# Substitutions in a nanobody against a TLDc domain-containing protein

Target, a TLDc domain-containing protein from Euteleostomi: MGGMDCNTSTLTVIRDNCGQVFGAFCPTTLRISMSYYGTGHTFLFSFSPQLQVYEWKFSNSFFVKGSPDYLAFGGGGGLFGLWLDDGLIRGQSQRCDTFDNDVLSSSDDFLINDLEVWAIS

Starting nanobody, numbered sequentially along the chain: QVQLQESGGGLVQSGGSLRLSCAASRNIIIAVDMGWYRQAPGNQRELVASISLLGSTNYVDSVKGRFTISRDIAENTVYLQMNSLNPEDTAVYYCKGERKGLGGTYDYWGKGTQVTVSS

Computed backbone of the complex, before any changes:
């Protein structure tokens, strides 16, 4: 079980309703969990205004969290680097301790126009 | 364009088992929620089981404990393990994928695979 999860990475790519493109790389499959999971190879990215990659700052281990109500990448202090609701319609992005990221969209709150998840192995 | 192809159907004796597979035609997981539906002659198509991107599952009451839906993200494939089959499970089983977002909700359906359970 654990070995197969470690061999599959996912890339989540979002285009919001304003045309901004951003997302997250996760070195494991996405799943529901009571706690954060993933590894320090997790990163956030944004193409707006130009490509930025936000890698682990060694501040905490809050990489990925999949709850029944949301999917999130990066955390700390009650903030999420990238947060997506369970319907994958709405999202939020704020500076989080894990990645010390800029807001990934043009505003803290965004609507998802398109979402793709790529399986990478 | 995602295309879905079911396999694994056939004729099986009551009490037997079958495993259905639904493979997507691309390496991209555009359909974030996946499910199995079935339709017996003269009936409406009904949900059997669904699985979300995160692996959350849901089952119609008539199959709980007997059927298990699972998803292999790396192979872009969804499975339905059907145990303790009875003649009432006879139907065409369809795989469905659902893409979500403001760009629209798209349902992707497979062509179906026949499951026949003899007494």
């Amino acid at each position: 079980m654990g070995g197969m999860d470690c061999n599959t990475s996912t890339l989540t790519v979002i285009r919001d309703n304003c045309g901004q493109v951003f997302g997250a790389f996760c070195p494991t499959t996405l799943r529901i969990s009571m706690s954060y999971y993933g590894t320090g190879h997790t990163f956030l990215f944004s193409f707006s205004p130009q490509l930025q990659v936000y890698e682990w700052k060694f501040s905490n281990s809050f990489f990925v969290k999949g709850s029944p109500d949301y999917l999130a990448f990066g955390g700390g202090g009650g903030l999420f680097g990238l947060w997506l609701d369970d319907g994958l319609i709405r999202g939020q992005s704020q500076r989080c301790d894990t990645f010390d990221n800029d807001v990934l969209s043009s505003s803290d709150d965004f609507l998802i126009n398109d979402l793709e998840v790529w399986a990478i192995s | 364009q995602v295309q879905l192809q079911e396999s694994g159907g056939g004729l099986v004796q009551s009490g037997g088992s079958l495993r259905l597979s639904c493979a997507a035609s691309r390496n991209i997981i555009i359909a974030v929620d996946m499910g199995w539906y079935r339709q017996a002659p003269g009936n409406q198509r009904e949900l059997v089981a669904s699985i979300s991107l995160l692996g959350s599952t849901n089952y119609v009451d008539s199959v709980k404990g007997r059927f298990t839906i699972s998803r292999d993200i790396a192979e872009n494939t969804v499975y339905l393990q059907m145990n303790s089959l009875n003649p009432e499970d006879t139907a065409v089983y369809y795989c469905k994928g659902e893409r979500k977002g403001l760009g629209g909700t798209y349902d992707y359906w497979g062509k179906g695979t026949q499951v026949t359970v003899s007494s």

None of these nanobodies has been made or assayed, so all structures and binding effects are predictions.

## Variant 1: L54→E

L54→E, in CDR2, is predicted to diminish binding. The original leucine nestles among target L30, R31, I32 and L71, and forms a backbone hydrogen bond with I32. The glutamate variant cannot be placed reliably on the target, plausibly because a charge is costly in these largely nonpolar surroundings. The starting sequence remains the working design.

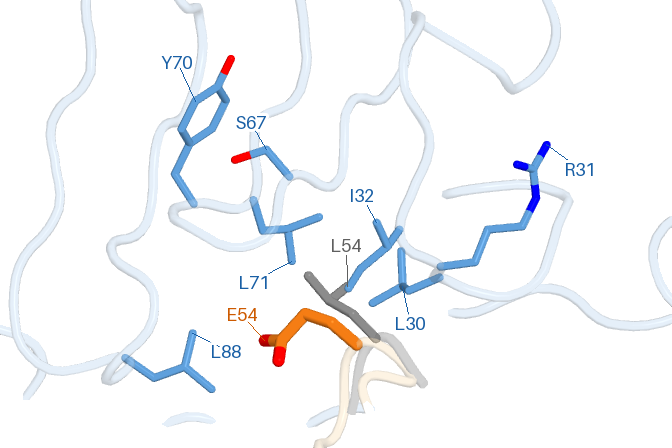
L54→E overlaid on the earlier pose near target L30, R31, I32 and L71, with the old side chain gray, the new one orange and target residues blue. Each close-up shows one of several predicted models, with close polar atoms joined by dashes; a bond that most other predictions lack is treated as absent in the text.

## Variant 2: I28→G and L53→D

Together, I28→G in CDR1 and L53→D in CDR2 are predicted to diminish binding. In the working design, I28 rests against target W118, and L53 against target L30 and V117. The variant has no dependable pose. Both substitutions remove a hydrophobic side chain, so either could be responsible, and neither is kept.

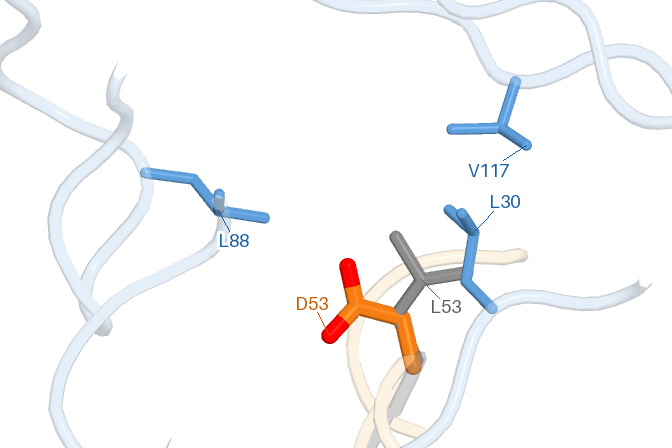
L53→D overlaid on the earlier pose, beside target L30, L88 and V117.

## Variant 3: I29→P

The CDR1 substitution I29→P is predicted to boost binding. Isoleucine makes a backbone hydrogen bond with target V117, whereas proline lies against E116 and W118 on the same strand. Neighboring binder I28 loses its contact with W118. The rigid ring may both fit this surface and steady the loop. P29 enters the working design.

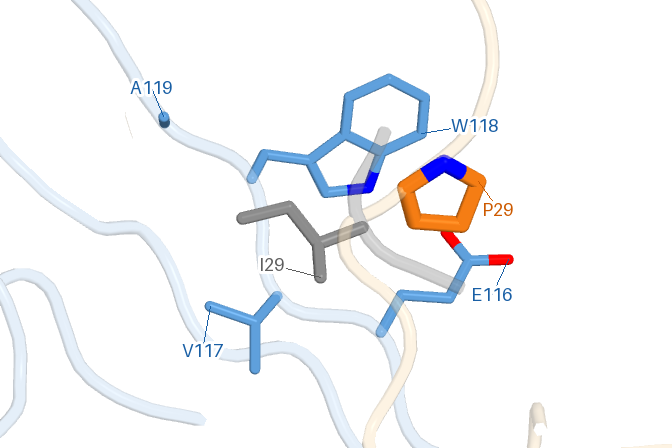
I29→P beside target E116, V117, W118 and A119.

## Variant 4: I30→V

With I30→V in CDR1, predicted binding is essentially unchanged. The shorter valine keeps isoleucine's backbone hydrogen bond and side-chain contact with target V117 but no longer reaches A119, which suggests that this extra contact matters little. The working design keeps I30.

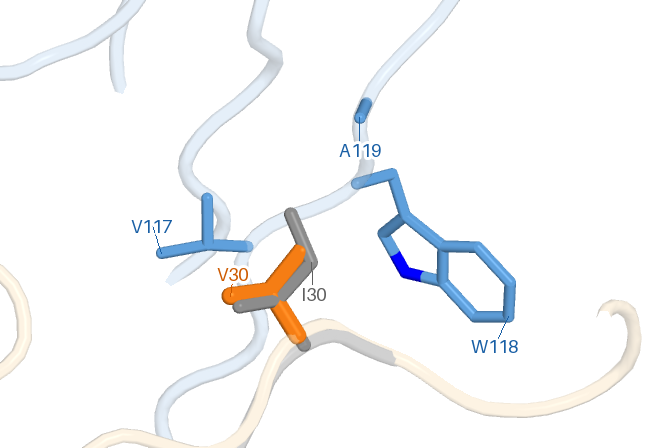
I30→V beside target V117, W118 and A119.

## Variant 5: I30→G and G103→D

Pairing I30→G with G103→D in CDR3 is predicted to diminish binding sharply. Beforehand, I30 touches target V117 and A119, and the backbone of G103 hydrogen-bonds to target N113. Afterward, no convincing pose emerges. Glycine removes a nonpolar side chain and aspartate adds a charge near target D114, but their effects cannot be separated. Both are dropped.

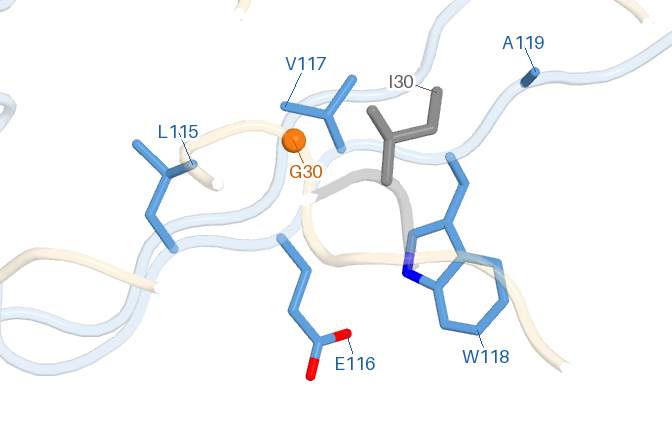
I30→G overlaid on the earlier pose, along target L115 to A119.

## Variant 6: I30→M

I30→M is predicted to leave binding about where it is. Like valine, methionine preserves the backbone hydrogen bond and packing with target V117 while giving up A119. The position seems to accept several aliphatic shapes, and isoleucine stays.

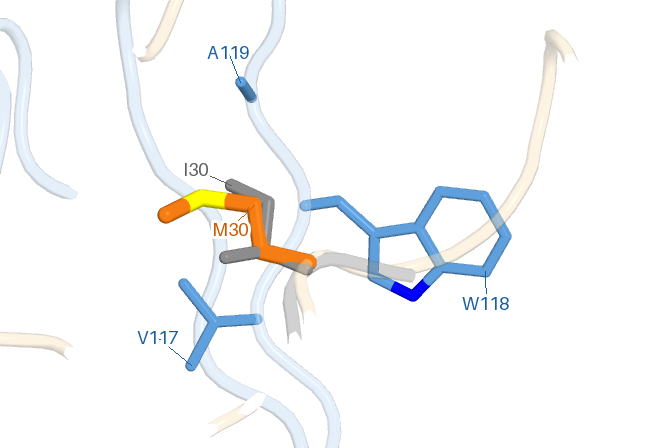
I30→M next to target V117, W118 and A119.

## Variant 7: P29→S and L53→N

The combination of P29→S and L53→N is predicted to diminish binding greatly. In the working design, P29 meets target E116 and W118, and L53 meets V117. With polar residues at both positions, the nanobody's placement becomes uncertain. Lost nonpolar contact is a reasonable explanation, though it cannot be assigned to either site. The pair is discarded.

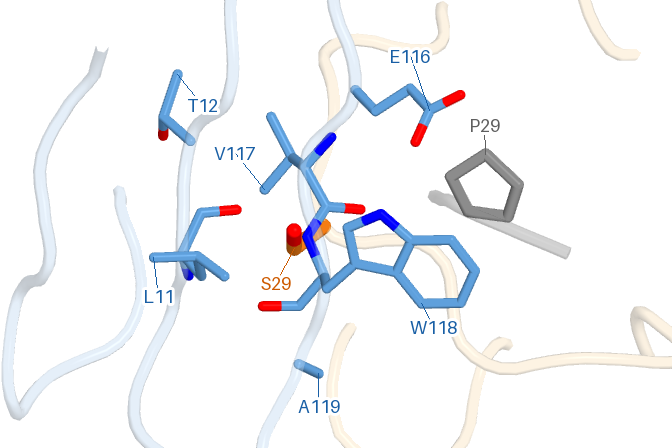
P29→S overlaid on the earlier pose, near target L11, T12 and E116 to A119.

## Variant 8: G101→R

G101→R, in CDR3, is predicted to boost binding substantially. Arginine only grazes target N113 and D114, just as glycine does, while adjacent binder K100 gains a hydrogen bond to the backbone of target G87. The direct contacts do not explain so large a gain. A positive charge near acidic D114, or a change in loop shape, might contribute. R101 joins the working design.

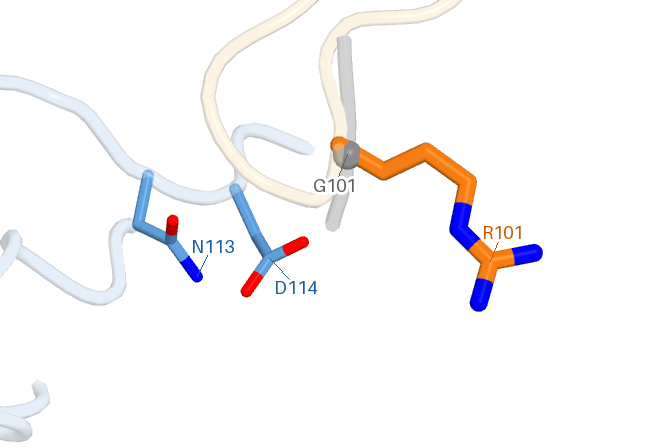
G101→R beside target N113 and D114.

## Variant 9: L54→F and S56→W

Introducing L54→F and S56→W into CDR2 is predicted to diminish binding markedly. Phenylalanine keeps the backbone bond to target I32, but of leucine's packing partners (L30, R31, I32, G66 and L71) it retains only L71. Tryptophan leans on target I32 and P68, where serine hardly makes contact.

In CDR3, R99 loses a salt bridge to target E116, and K100 shifts from target G87 and L88 to L115. The added bulk may unseat the nanobody, though neither ring is tested alone. Neither is carried forward.

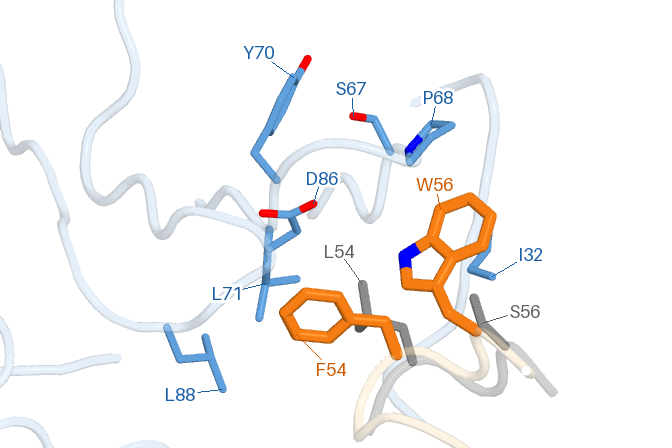
L54→F and S56→W near target I32, S67, P68, Y70 and L71.

## Variant 10: L54→V

L54→V is predicted to diminish binding. Valine holds on to target R31, I32 and L71, backbone bond included, but loses L30 and G66. Framework residue I73 also parts from target T29, while binder K100 picks up target L115. Being nonpolar is apparently not enough here, since a shorter side chain fills the site less fully. Leucine is retained.

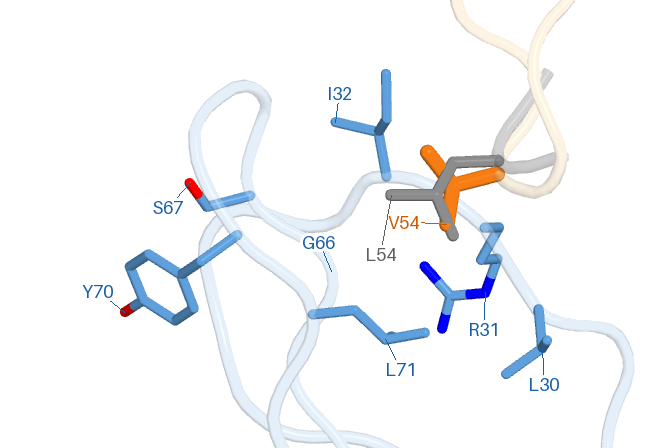
L54→V among target L30, R31, I32, G66 and L71.

## Variant 11: P29→T and V32→A

Two CDR1 substitutions, P29→T and V32→A, are together predicted to diminish binding severely. Proline contacts target E116 and W118, and valine contacts target L88. The variant yields no trustworthy pose. Removing the ring, trimming the valine, or both could be the cause, and the working design is unchanged.

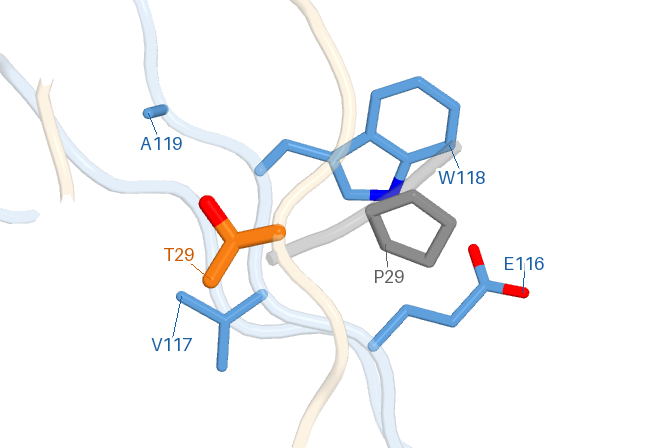
P29→T near target E116, V117, W118 and A119.

## Variant 12: K100→R and L102→F

Little change in binding is predicted for K100→R with L102→F in CDR3. Lysine hydrogen-bonds to the backbone of target G87 and touches L88. Arginine instead bonds to the backbones of L88 and I112 and lies along L88, I89 and L115. Both make a backbone bond with L115.

Phenylalanine repeats leucine's hydrogen bonds to target N113 and D114, which use the binder's backbone. The additional contacts bring no net benefit, and the pair is not adopted.

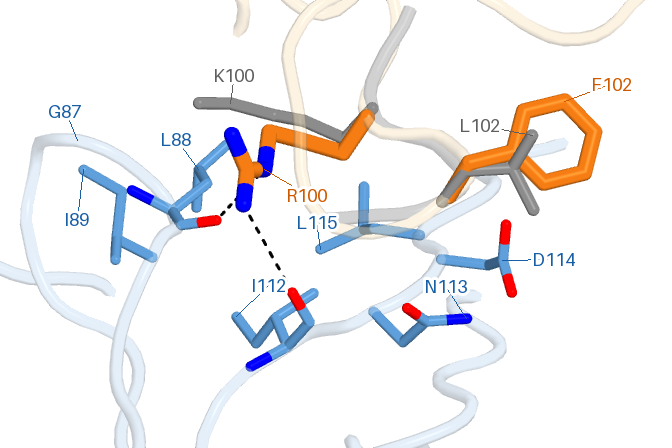
K100→R and L102→F near target G87 to I89 and I112 to L115.

## Variant 13: L53→I

Even the conservative L53→I is predicted to diminish binding. Leucine spans target L30 and V117, whereas isoleucine touches only V117. The two are equal in size, so the likely difference is shape: isoleucine branches closer to the backbone. L53 stays.

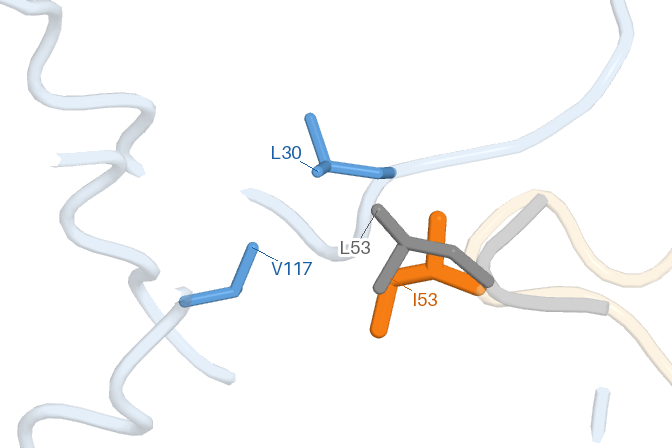
L53→I with target L30 and V117.

## Variant 14: R101→T

R101→T is predicted to diminish binding steeply. Threonine makes a hydrogen bond to target D114, which arginine only brushes. However, binder R99 loses its salt bridge to target E116, and K100 moves from target G87 and L88 to I112 and L115. Arginine's charge, or its influence on the rest of CDR3, seems worth more than one direct bond. The working design keeps it.

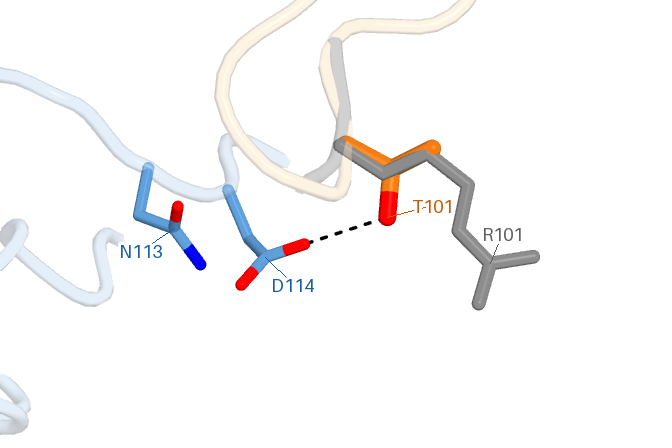
R101→T beside target N113 and D114.

## Variant 15: I30→Y and K100→V

When I30→Y accompanies K100→V, the variant is predicted to diminish binding considerably. Tyrosine keeps isoleucine's interactions with target V117 and also touches A119. Valine keeps the backbone bond to target L115 and sits against that residue, but loses lysine's contacts with G87 and L88, along with its charge. The visible losses are at position 100, although the tyrosine may also carry a cost. Both are left behind.

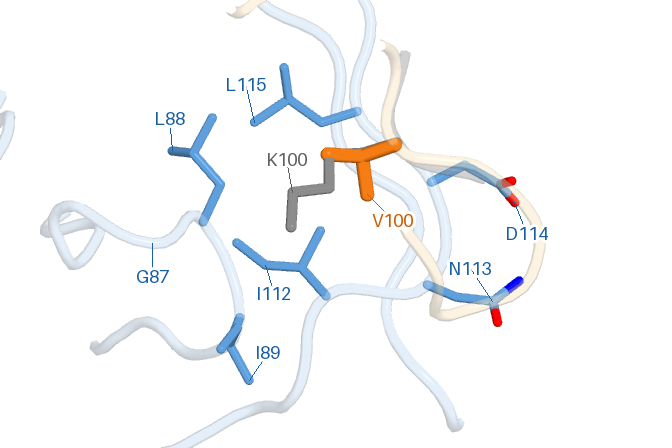
K100→V near target G87 to I89 and I112 to L115.

## Variant 16: N27→R and L102→N

N27→R in CDR1, combined with L102→N, is predicted to boost binding. Arginine lies against target W118, which the original asparagine scarcely reaches, and a long cationic side chain generally suits an aromatic ring. At position 102, the backbone's hydrogen bonds to target N113 and D114 persist. The new contact is a possible source of the gain, but neither substitution is isolated. Both enter the working design.

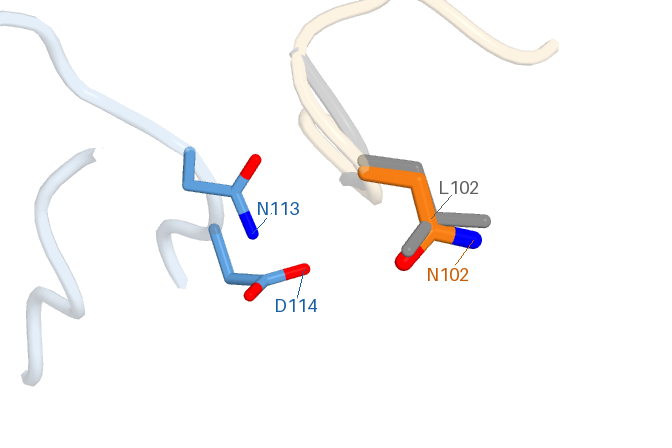
L102→N beside target N113 and D114.

## Variant 17: V32→I

V32→I is predicted to have no appreciable effect on binding. Both side chains touch target L88. Binder K100 exchanges target G87 and L88 for I112 and L115, which suggests that its bond to G87 is not essential in itself. Valine remains.

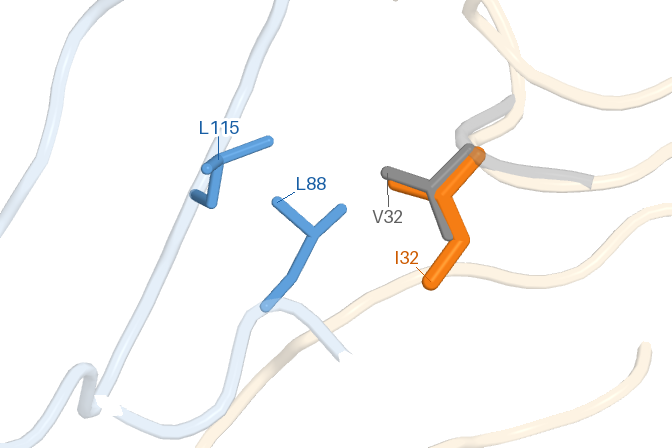
V32→I with target L88 and L115.

## Variant 18: P29→R

The single substitution P29→R is predicted to diminish binding strongly. Arginine keeps proline's contact with target W118 and forms a salt bridge with E116. Binder I28 also gains contact with W118 and a backbone bond to target A119. These contacts do not account for the loss, which may instead reflect the value of proline's rigidity. P29 is kept.

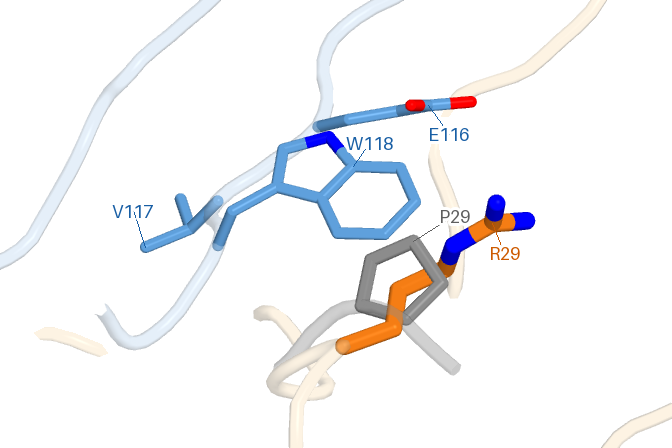
P29→R beside target E116, V117 and W118.

## Variant 19: L54→D

L54→D is predicted to diminish binding by a wide margin. Aspartate retains contact with target R31 and I32, including the backbone bond, but loses L30, G66 and L71. Elsewhere, binder I30 gains contact with target W118, and binder D72 no longer sits close to the like-charged target D5. Neither change compensates. A short, charged side chain probably fills this nonpolar site poorly, so leucine stays.

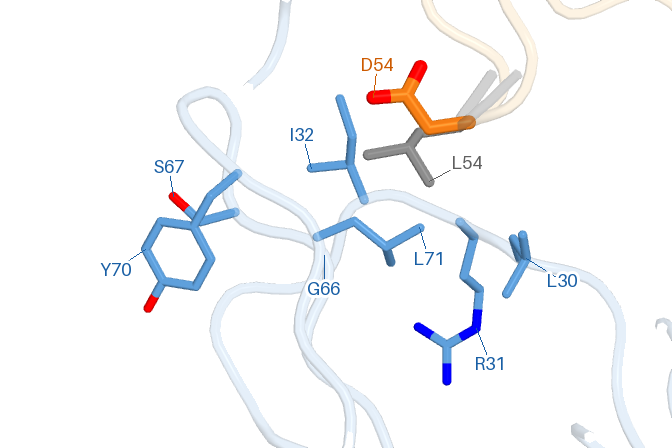
L54→D among target L30, R31, I32, G66 and L71.

## The final design

The best design is variant 16, which carries N27→R, I29→P, G101→R and L102→N. It has a confidently modelled interface and is predicted to bind far better than the starting nanobody.

Final sequence: QVQLQESGGGLVQSGGSLRLSCAASRRIPIAVDMGWYRQAPGNQRELVASISLLGSTNYVDSVKGRFTISRDIAENTVYLQMNSLNPEDTAVYYCKGERKRNGGTYDYWGKGTQVTVSS

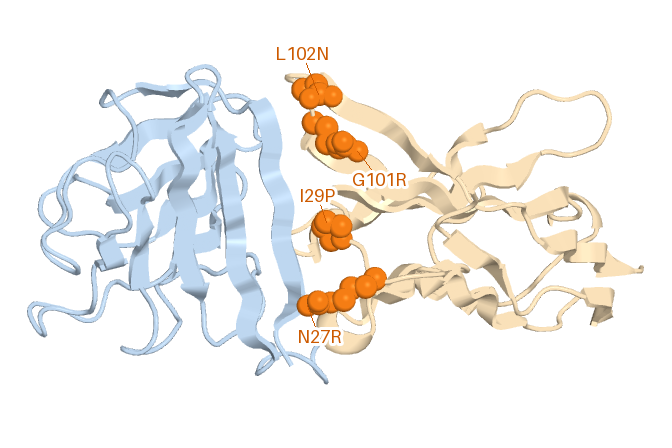
The whole final complex, with the target pale blue, the nanobody pale orange and the side chains that differ from the start as orange spheres.

## What this target wants from a binder

The predictions favor a nanobody that follows the target strand from N113 to A119, with backbone hydrogen bonds from positions 30, 100, 102 and 103. In CDR1, they favor proline at 29, against target E116 and W118, and an aliphatic residue at 30, against V117. Valine or isoleucine at 32 suits target L88. Arginine at 27 fits W118, though its benefit is seen only together with N102.

In CDR2, the predictions favor leucine at both 53 and 54, covering the nonpolar surface around target L30, I32, L71 and V117. In CDR3, they favor arginine at 101, R99 paired with target E116, and a long, basic residue at 100. Position 102 works through its backbone and appears tolerant.

The changes to avoid are acidic or shorter residues at 54, earlier branching at 53, paired bulky aromatics at 54 and 56, and replacement of P29 or R101. An added hydrogen bond or salt bridge is not enough to justify a substitution, since variants that gain one can still be predicted to bind much more weakly.